# Nanobody variants against an HPr family phosphocarrier protein

A small protein with exposed nonpolar side chains sets a binder a chemical problem: it must cover those groups without stranding the nearby charges and backbone amides, which lose their water on burial. The target here is an HPr family phosphocarrier protein from Bacillaceae, and the site spans a helix, the loop after it and the C-terminal tail. The binder is a nanobody. All structures and outcomes below are unverified predictions from a structural model, not measurements.

Target sequence: MILSQIIVNIPRGLQARNTCRLYVIASSFECNIHIIYKGITCEMDLMDIMNLNVLERDELTLVANGKDEKDAISTLKKFLSEGKFSFNNN

Starting nanobody: QVQLVESGGGLVQAGGSLRLSCAASGRTDDIAGVGWFRQAQGKEREFVATINLFNGKTYYTNSVKGRFTISRDDATNTVYLQMNSLKPEDTAIYYCAAQDPSSVRPLISPSEAAYWGQGTQVTVSS

Here is the predicted structure of the unmutated complex.
């Protein structure tokens, strides 16, 4: 199990398209992944994450537990902090 | 949309090496995976190698394991297939394929491909 505090540095935070992208990336890993934001624990579910209303420059905690937890945290951190998705670096 | 352009094919003697390139253009942030398929004359298109762009996981058909290596260069939107210890059985048209983010399944079947290149010929002489 790995906990990682991450500052969200993607435009418009976790709104609409960015939430879908987060979900797609997270779904590529086998480990269990959830979010802690302002004391709320949120599973990797599109509707639940959108309802958190995570804004740009907000802090959240990623929790990953499973065989590929290190790779999942590394990849999700690059997405949330640097905007890396597919070939796009921002 | 997404365009894929293969290059690096040619004629090589058995035991030789080639590196294929697949350059992606257009909406390249809409690609989840890139892979290589090949079609020998009179045969169906078969899976060779693929890379998932989110988790970096690679998959190879058994006949190329240890000989072929797939890799990526995000700065140029390019995926490479390094083919070593080439055999006459590797002779085929090699196609680059890409998968959009709507699927989390690995690109190991032609049905998972959203985009295709036009192909590059690889011929391995004995």
């Amino acid at each position: 199990m790995i906990l990682s505090q991450i500052i969200v540095n993607i435009p418009r935070g976790l709104q609409a398209r960015n939430t879908c992208r987060l979900y797609v990336i997270a779904s590529s890993f086998e480990c269990n992944i959830h979010i802690i934001y302002k004391g709320i624990t949120c599973e990797m579910d599109l509707m639940d994450i959108m309802n958190l209303n995570v804004l740009e420059r907000d802090e959240l905690t990623l929790v990953a537990n499973g065989k590929d937890e290190k790779d999942a945290i590394s990849t999700l951190k690059k997405f949330l902090s640097e905007g890396k998705f597919s070939f796009n670096n921002n | 949309q997404v365009q894929l352009v293969e290059s690096g094919g040619g004629l090589v003697q058995a035991g030789g090496s080639l590196r294929l390139s697949c350059a992606a253009s257009g909406r390249t942030d809409d690609i989840a995976g890139v892979g290589w398929f090949r079609q020998a004359q009179g045969k169906e298109r078969e899976f060779v190698a693929t890379i998932n762009l989110f988790n970096g996981k690679t998959y190879y058909t058994n006949s190329v394991k240890g000989r072929f290596t797939i890799s990526r260069d995000d700065a140029t939107n390019t995926v490479y297939l390094q083919m070593n210890s080439l055999k006459p059985e590797d002779t085929a048209i090699y196609y680059c394929a890409a998968q959009d983010p709507s699927s989390v399944r690995p690109l190991i079947s032609p049905s998972e491909a959203a985009y295709w290149g036009q192909g590059t010929q690889v011929t391995v002489s004995s």

Residues are numbered sequentially along each chain, not by an antibody scheme. Changes are always in the nanobody, and target residues are marked "target" or "HPr". Each variant is built on, and compared with, the template: the best design up to that point.

## 1. Positions 30, 34 and 54

The first variant combines p.Asp30Ser, p.Val34Ala and p.Phe54Gly. In CDR1, Asp30 grazes target Ser86 and Val34 rests against target Phe87. In CDR2, Phe54 lies among HPr Val24, Ile25, Phe85 and Ser86.

The variant is predicted to bind far less strongly, and no reliable binding geometry emerges. Removing the ring and shortening the valine plausibly leaves nonpolar target surface uncovered, although the changes cannot be weighed separately.

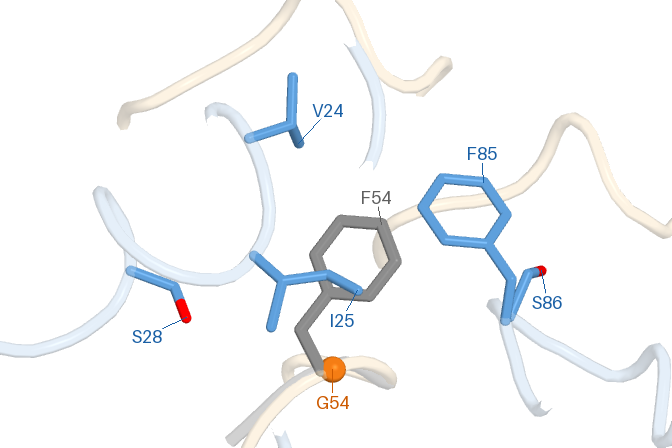
The p.Phe54Gly change, overlaid on the template's pose near target Val24, Ile25 and Phe85, with the old side chain gray, the new residue orange and target residues blue. These views use one predicted model apiece and draw its polar contacts as dashes; a bond that most other predictions lack is treated as absent in the text.

## 2. Position 54

The single change p.Phe54Leu replaces the ring that bridges the target's helix (Val24, Ile25) and tail (Phe85, Ser86).

Incorporating it is predicted to reduce affinity sharply, and the complex becomes uncertain. Leucine is also hydrophobic, so the site seems to need the size or flat aromatic face of phenylalanine.

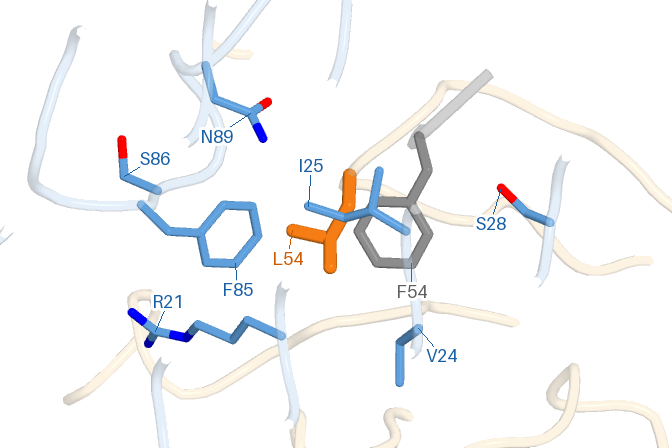
The p.Phe54Leu change beside target Val24, Ile25, Phe85 and Ser86.

## 3. Position 101

In CDR3, p.Pro101Met replaces a proline that touches target Phe85.

Versus the template, this variant is predicted to be the stronger binder, and it becomes the new template. Met101 keeps that contact and extends to HPr Arg21, Val24 and Ile25, suggesting that a long, flexible side chain covers helix surface beyond proline's reach. Elsewhere, Asp30 gains a salt bridge with target Arg21 and Val104 meets target Val24. Less favorably, Arg27 nears the like-charged target Arg17, Thr28 loses contact with target Phe87, and Phe54 with target Phe85.

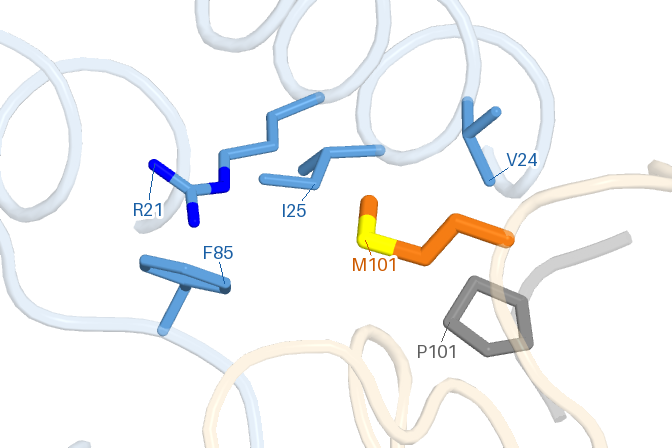
The p.Pro101Met change with target Arg21, Val24, Ile25 and Phe85.

## 4. Position 53

The p.Leu53Asp change alters a CDR2 residue lying against target Ser86 and Phe87.

This variant is expected to bind much less strongly, and it cannot be placed dependably on the target. Aspartate resembles leucine in outline, but burying a carboxylate against a phenyl ring likely costs hydration with nothing in return.

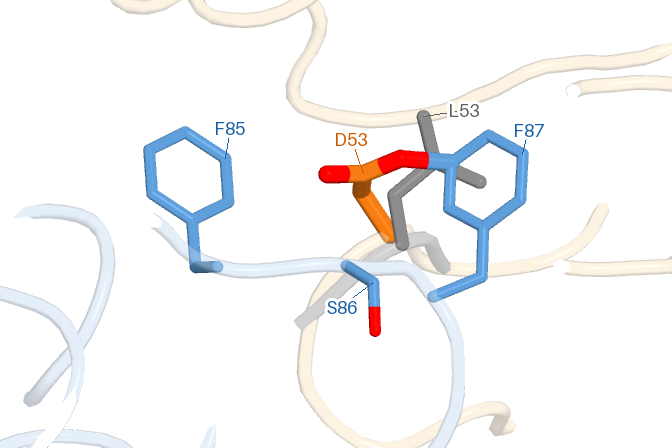
The p.Leu53Asp change near target Phe85, Ser86 and Phe87.

## 5. Position 103

The p.Ser103Ala change removes a hydroxyl from a CDR3 residue that only brushes target Val24.

Incorporating it is expected to reduce affinity greatly, and no well-defined complex is obtained. So slight a contact does not explain the result. The hydroxyl may help shape the loop.

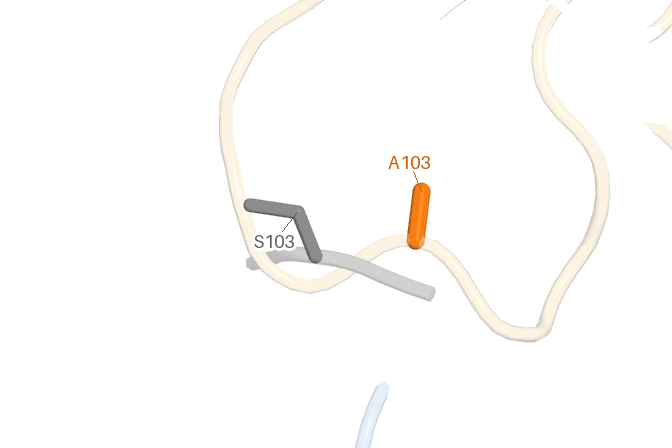
The p.Ser103Ala change, with no target residue close enough to draw.

## 6. Positions 31, 55 and 101

This variant carries p.Ile31Leu, p.Asn55Ser and p.Met101Leu. Ile31 forms a backbone hydrogen bond to target Ser86 and touches target Phe87. Asn55 hydrogen-bonds to the backbone of target Ser28 and touches target Phe29. Met101 spans HPr Arg21, Val24, Ile25 and Phe85.

Versus the template, the variant is modelled as about an equally good binder, and the template stays. Leu31 preserves the isoleucine's contacts. Ser55 sits against HPr Ser28 and Phe29 without the hydrogen bond, while Leu101 reaches only HPr Arg21 and Val24. These conservative changes appear tolerated together, though gains and losses could be cancelling.

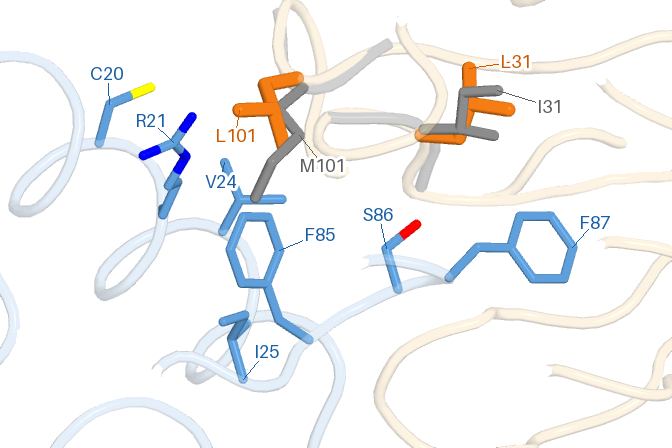
The p.Met101Leu and p.Ile31Leu changes with target Arg21, Val24, Ser86 and Phe87.

## 7. Positions 27, 30 and 31

CDR1 receives p.Arg27Gln, p.Asp30Val and p.Ile31Tyr. Arg27 lies near target Arg17, Asp30 forms salt bridges with target Arg17 and Arg21, and Ile31 meets target Ser86 and Phe87.

The variant is computed to bind far less strongly, with no credible pose. Any relief of repulsion at position 27 may be outweighed by losing the carboxylate or by crowding the tail with tyrosine.

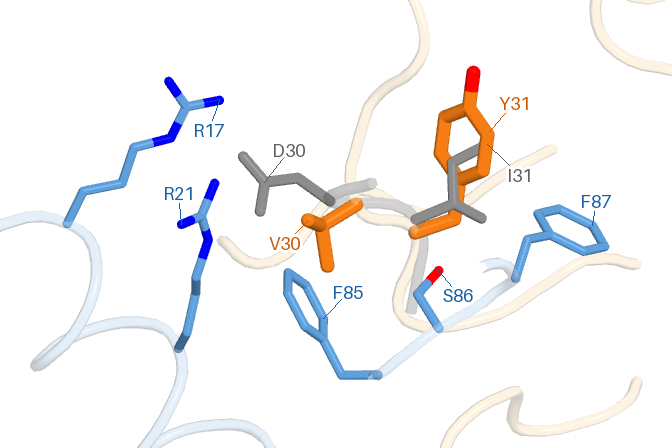
The p.Asp30Val and p.Ile31Tyr changes, overlaid on the template's pose near target Arg17, Arg21 and Phe87.

## 8. Positions 27, 30 and 31

The changes p.Arg27Gly, p.Asp30Gly and p.Ile31His revisit the residues facing the target's Arg17, Arg21, Ser86 and Phe87.

Incorporating them is predicted to reduce affinity steeply, leaving the binding mode unresolved. The carboxylate is again absent, but the glycines may also loosen CDR1, and histidine is more polar than the isoleucine it replaces.

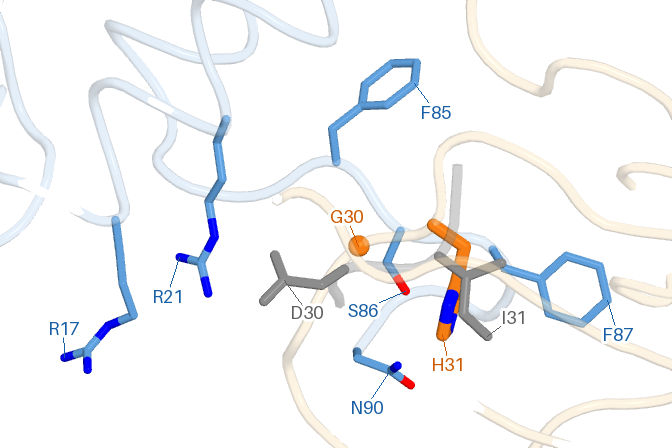
The p.Ile31His and p.Asp30Gly changes near target Arg17, Arg21, Ser86 and Phe87.

## 9. Positions 27, 31 and 54

Here p.Arg27Asn and p.Ile31Asp accompany p.Phe54Leu. Arg27 is close to target Arg17, Ile31 contacts target Ser86 and Phe87, and Phe54 now lies against HPr Ile25, Ser28 and Ser86.

Versus the template, this is expected to be a much weaker binder, and its position on the target is uncertain. Leucine at 54 may suffice to explain this, as in variant 2. A carboxylate beside target Phe87 could add to the cost.

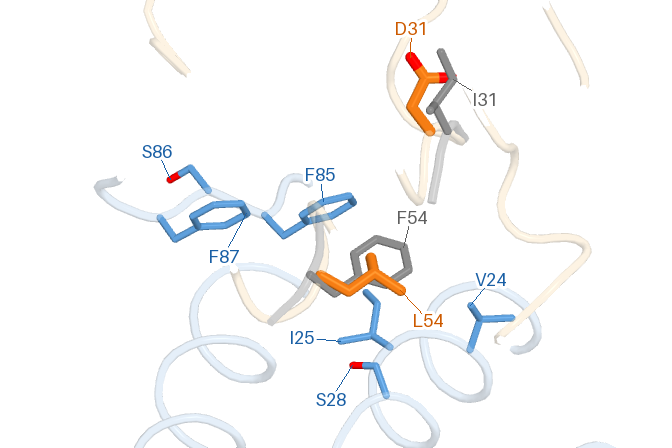
The p.Phe54Leu and p.Ile31Asp changes near target Ile25, Ser28, Ser86 and Phe87.

## 10. Positions 32, 55 and 104

Each CDR takes one change: p.Ala32Asn, p.Asn55Ser and p.Val104Thr. Ala32 has no steady target contact. Asn55 bonds to the backbone of target Ser28 and touches target Phe29, and Val104 lies against target Val24 and Ser27.

The variant is predicted to bind more strongly and becomes the template. Asn32 just reaches target Val24. Ser55 keeps the backbone hydrogen bond this time and nestles against HPr Ser28 and Phe29. Thr104 adds target Tyr23 to the valine's contacts, and its branched shape with a hydroxyl may suit this partly polar surface. No change can be credited alone.

Neighboring contacts shift too: Thr28 regains target Phe87 but loses its hydrogen bond to target Ser86, Asp29 meets target Phe85, and Phe54 trades target Ser28 for Thr75.

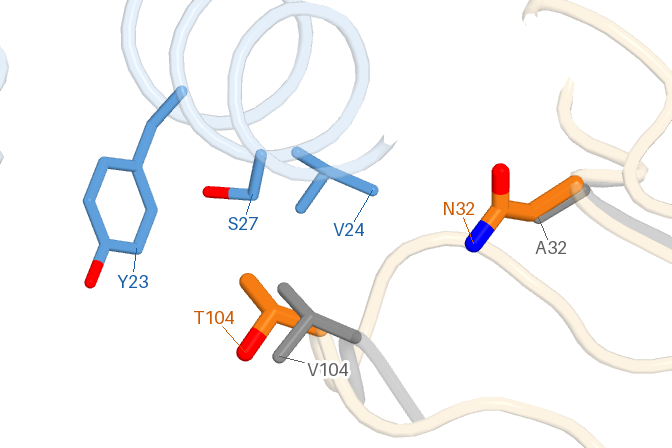
The p.Val104Thr and p.Ala32Asn changes with target Tyr23, Val24 and Ser27.

## 11. Positions 33, 57 and 112

This variant combines p.Gly33Ala, p.Lys57Arg and p.Glu112Leu. Lys57 in CDR2 forms a salt bridge with target Glu30. Neither Gly33 in CDR1 nor Glu112 in CDR3 touches the target consistently.

Incorporating the set is expected to boost affinity, and it is carried forward. Arg57 keeps the salt bridge and also lies against target Glu30, perhaps because guanidinium offers a broader face than an amine. Thr28 recovers its backbone hydrogen bond to target Ser86, and Asn32 settles onto target Val24. Ala33 and Leu112 make no steady target contact but could act through loop shape, so the gain cannot be assigned to arginine alone.

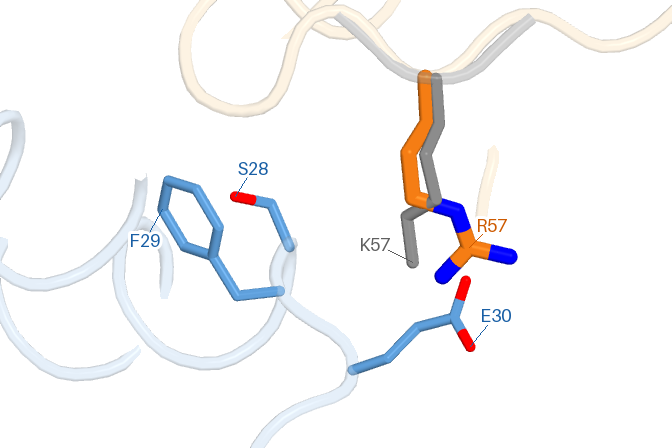
The p.Lys57Arg change with target Ser28, Phe29 and Glu30.

## 12. Positions 31, 54 and 104

The changes are p.Ile31Ala, p.Phe54Arg and p.Thr104Ile. Ile31 now only skims target Ser86. Phe54 sits among HPr Ile25, Thr75, Phe85 and Ser86, and Thr104 against HPr Tyr23, Val24 and Ser27.

Versus the template, this is modelled as a far weaker binder, with no dependable docking geometry. A charge in the largely nonpolar site of Phe54 is the likeliest cause, though it is not isolated.

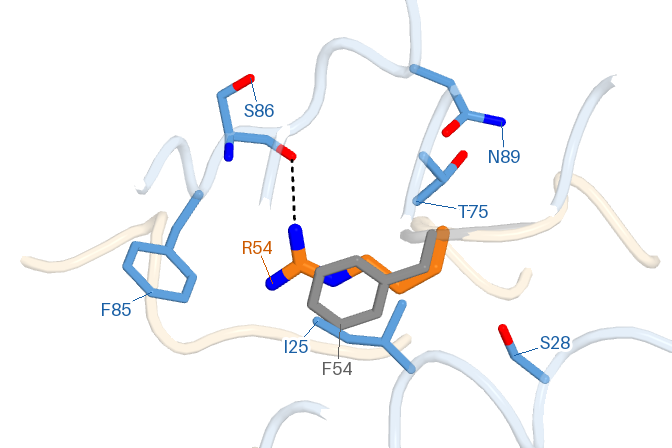
The p.Phe54Arg change near target Ile25, Thr75, Phe85 and Ser86.

## 13. Positions 29, 53 and 54

This variant carries p.Asp29Asn, p.Leu53Tyr and p.Phe54Ser. Asp29 touches target Phe85, Leu53 touches target Phe87, and Phe54 links target Ile25 and Thr75 to the tail.

It is expected to bind much less strongly, and the pose is unreliable. Serine would leave most of the ring's space empty, and an aromatic residue one position earlier appears unable to compensate.

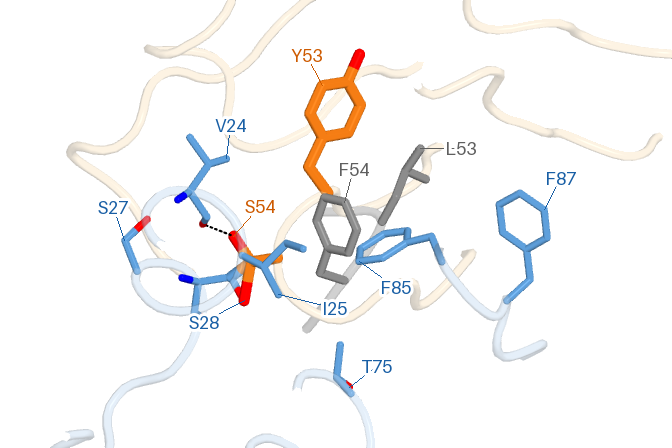
The p.Phe54Ser and p.Leu53Tyr changes near target Ile25, Thr75, Phe85 and Phe87.

## 14. Positions 28, 54 and 55

Here p.Thr28Ser joins p.Phe54Met and p.Ser55Arg. Thr28 makes a backbone hydrogen bond to target Ser86 and touches target Phe87. Phe54 contacts HPr Ile25, Thr75, Phe85 and Ser86, while Ser55 bonds to the backbone of target Ser28, beside target Phe29.

Incorporating these changes is predicted to reduce affinity severely, and no convincing complex remains. Methionine, like leucine, may be a poor substitute for the ring, and arginine may be too large for position 55.

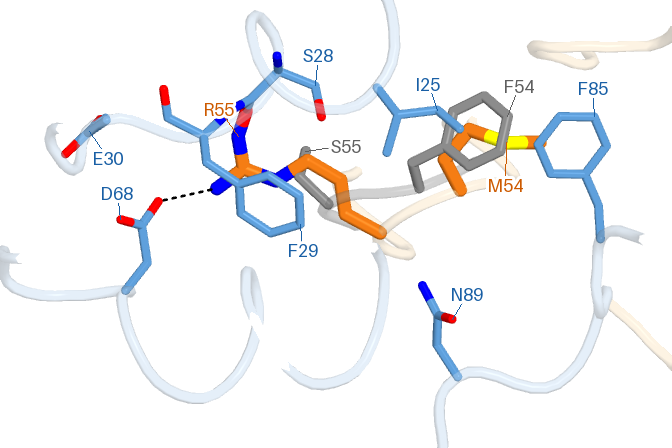
The p.Phe54Met and p.Ser55Arg changes near target Ile25, Ser28, Phe29 and Phe85.

## 15. Position 57

The single change p.Arg57Thr replaces the residue that lies against target Glu30 and pairs with its charge.

Versus the template, the variant is predicted to be a much weaker binder. Thr57 merely grazes target Ser28, and the salt bridge is gone. Thr28 also loses its bond to target Ser86, and Val34 its contact with target Phe87, which suggests that the ion pair helps seat the wider interface.

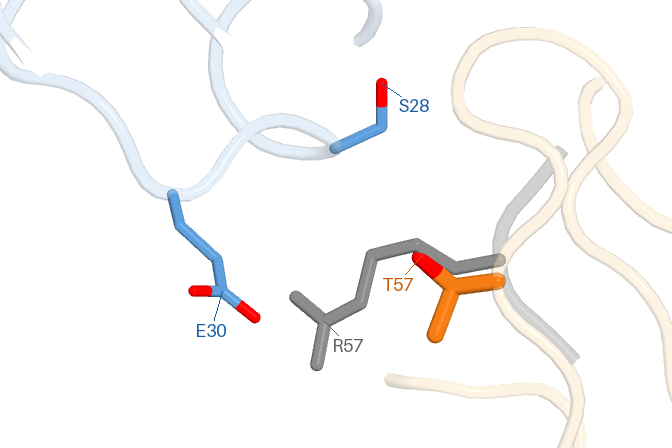
The p.Arg57Thr change with target Ser28 and Glu30.

## 16. Position 57

The p.Arg57Val change puts a nonpolar residue in place of the same partner of target Glu30.

This variant is computed to bind far less strongly. Val57 makes only marginal contact with target Ser28. The same Thr28 and Val34 contacts vanish, and Met101 leaves target Ile25. Since polar and nonpolar replacements fare alike, the missing properties are likely reach and positive charge.

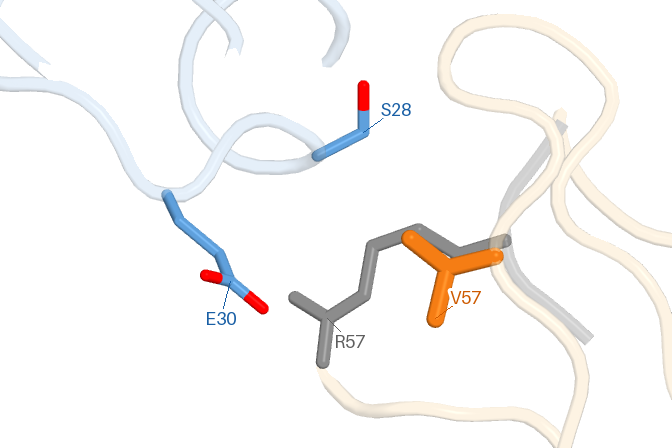
The p.Arg57Val change with target Ser28 and Glu30.

## 17. Positions 29, 53 and 104

The changes p.Asp29Gln, p.Leu53Ala and p.Thr104Ser alter residues that touch, respectively, target Phe85, target Phe87 and the target helix at Tyr23, Val24 and Ser27.

Incorporating them is expected to reduce affinity, though less drastically than the changes at position 57. Gln29 and Ala53 keep their partners, but Ser104 retains only target Val24. Framework Asp74 gains contact with target Phe87, while Thr28 loses its bond to target Ser86. The smaller side chains at 53 and 104 plausibly fit more loosely.

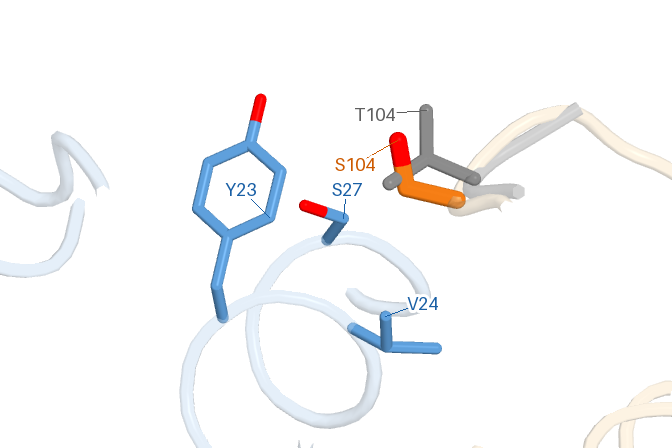
The p.Thr104Ser change with target Tyr23, Val24 and Ser27.

## 18. Positions 29, 53 and 54

This variant combines p.Asp29Gly, p.Leu53Asp and p.Phe54Gln. Asp29 and Leu53 meet target Phe85 and Phe87, respectively, and Phe54 lies between the target's helix and tail.

Versus the template, it is expected to be a far weaker binder, and no pose can be trusted. It repeats the aspartate of variant 4 and swaps the ring for an amide, so polar groups would face a largely nonpolar surface.

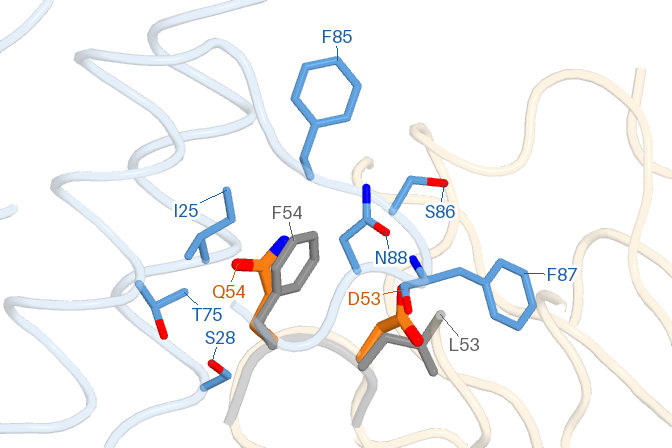
The p.Leu53Asp and p.Phe54Gln changes, overlaid on the template's pose near target Ile25, Phe85 and Phe87.

## 19. Position 103

The p.Ser103Ala change is applied to the current template, where Ser103 still touches target Val24 only lightly.

The variant is predicted to bind much less strongly, although a pose persists this time. Ala103 keeps the light contact, but Asp29 loses target Phe85, Phe54 loses target Thr75, and Met101 loses target Ile25. With variant 5, this suggests an indirect role for the hydroxyl, by a mechanism the contacts do not reveal.

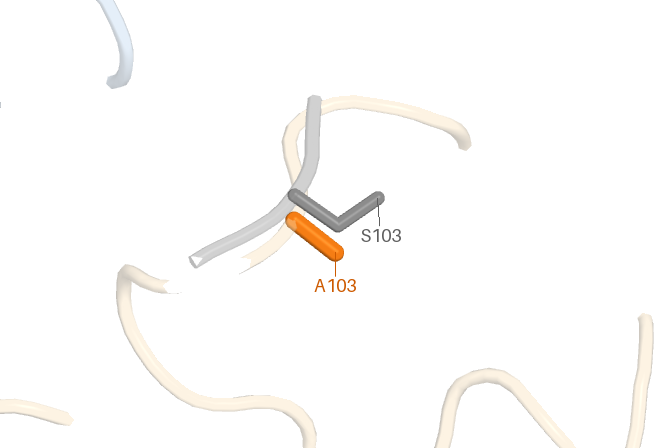
The p.Ser103Ala change, with no target residue within drawing range.

## The resulting design

Variant 11 is the best overall. It carries p.Ala32Asn, p.Gly33Ala, p.Asn55Ser, p.Lys57Arg, p.Pro101Met, p.Val104Thr and p.Glu112Leu. Its interface is modelled with confidence, and it is predicted to bind far more strongly than the starting nanobody.

Final nanobody: QVQLVESGGGLVQAGGSLRLSCAASGRTDDINAVGWFRQAQGKEREFVATINLFSGRTYYTNSVKGRFTISRDDATNTVYLQMNSLKPEDTAIYYCAAQDMSSTRPLISPSLAAYWGQGTQVTVSS

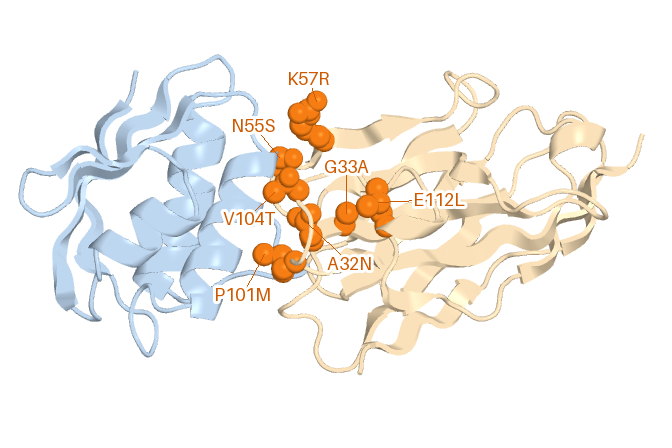
The whole final complex, with the target pale blue, the nanobody pale orange and side chains that differ from the start as orange spheres.

## What the predictions favor at this site

The predictions favor a nonpolar center with complementary charges at its edges. Phe54 lies between the target's helix and tail, and every replacement tried fares badly, including leucine alone. Position 101 favors a long nonpolar side chain such as methionine over HPr Arg21, Val24 and Ile25. Target Phe87 is surrounded by the nanobody's Ala24, Thr28, Val34, Leu53 and Asn77, and position 53 is best kept hydrophobic.

At the edges, position 57 needs a long, positively charged side chain for target Glu30. Asp30 pairs with target Arg17 and Arg21, although its contribution is never isolated. Ser55 and Thr104, supported only as part of a combined change, fit closely along the helix, and Ser103 is worth keeping despite its slight contact.

The models argue against shrinking or charging position 54, placing a carboxylate at 53, putting short neutral residues at 57, and removing the hydroxyl at 103.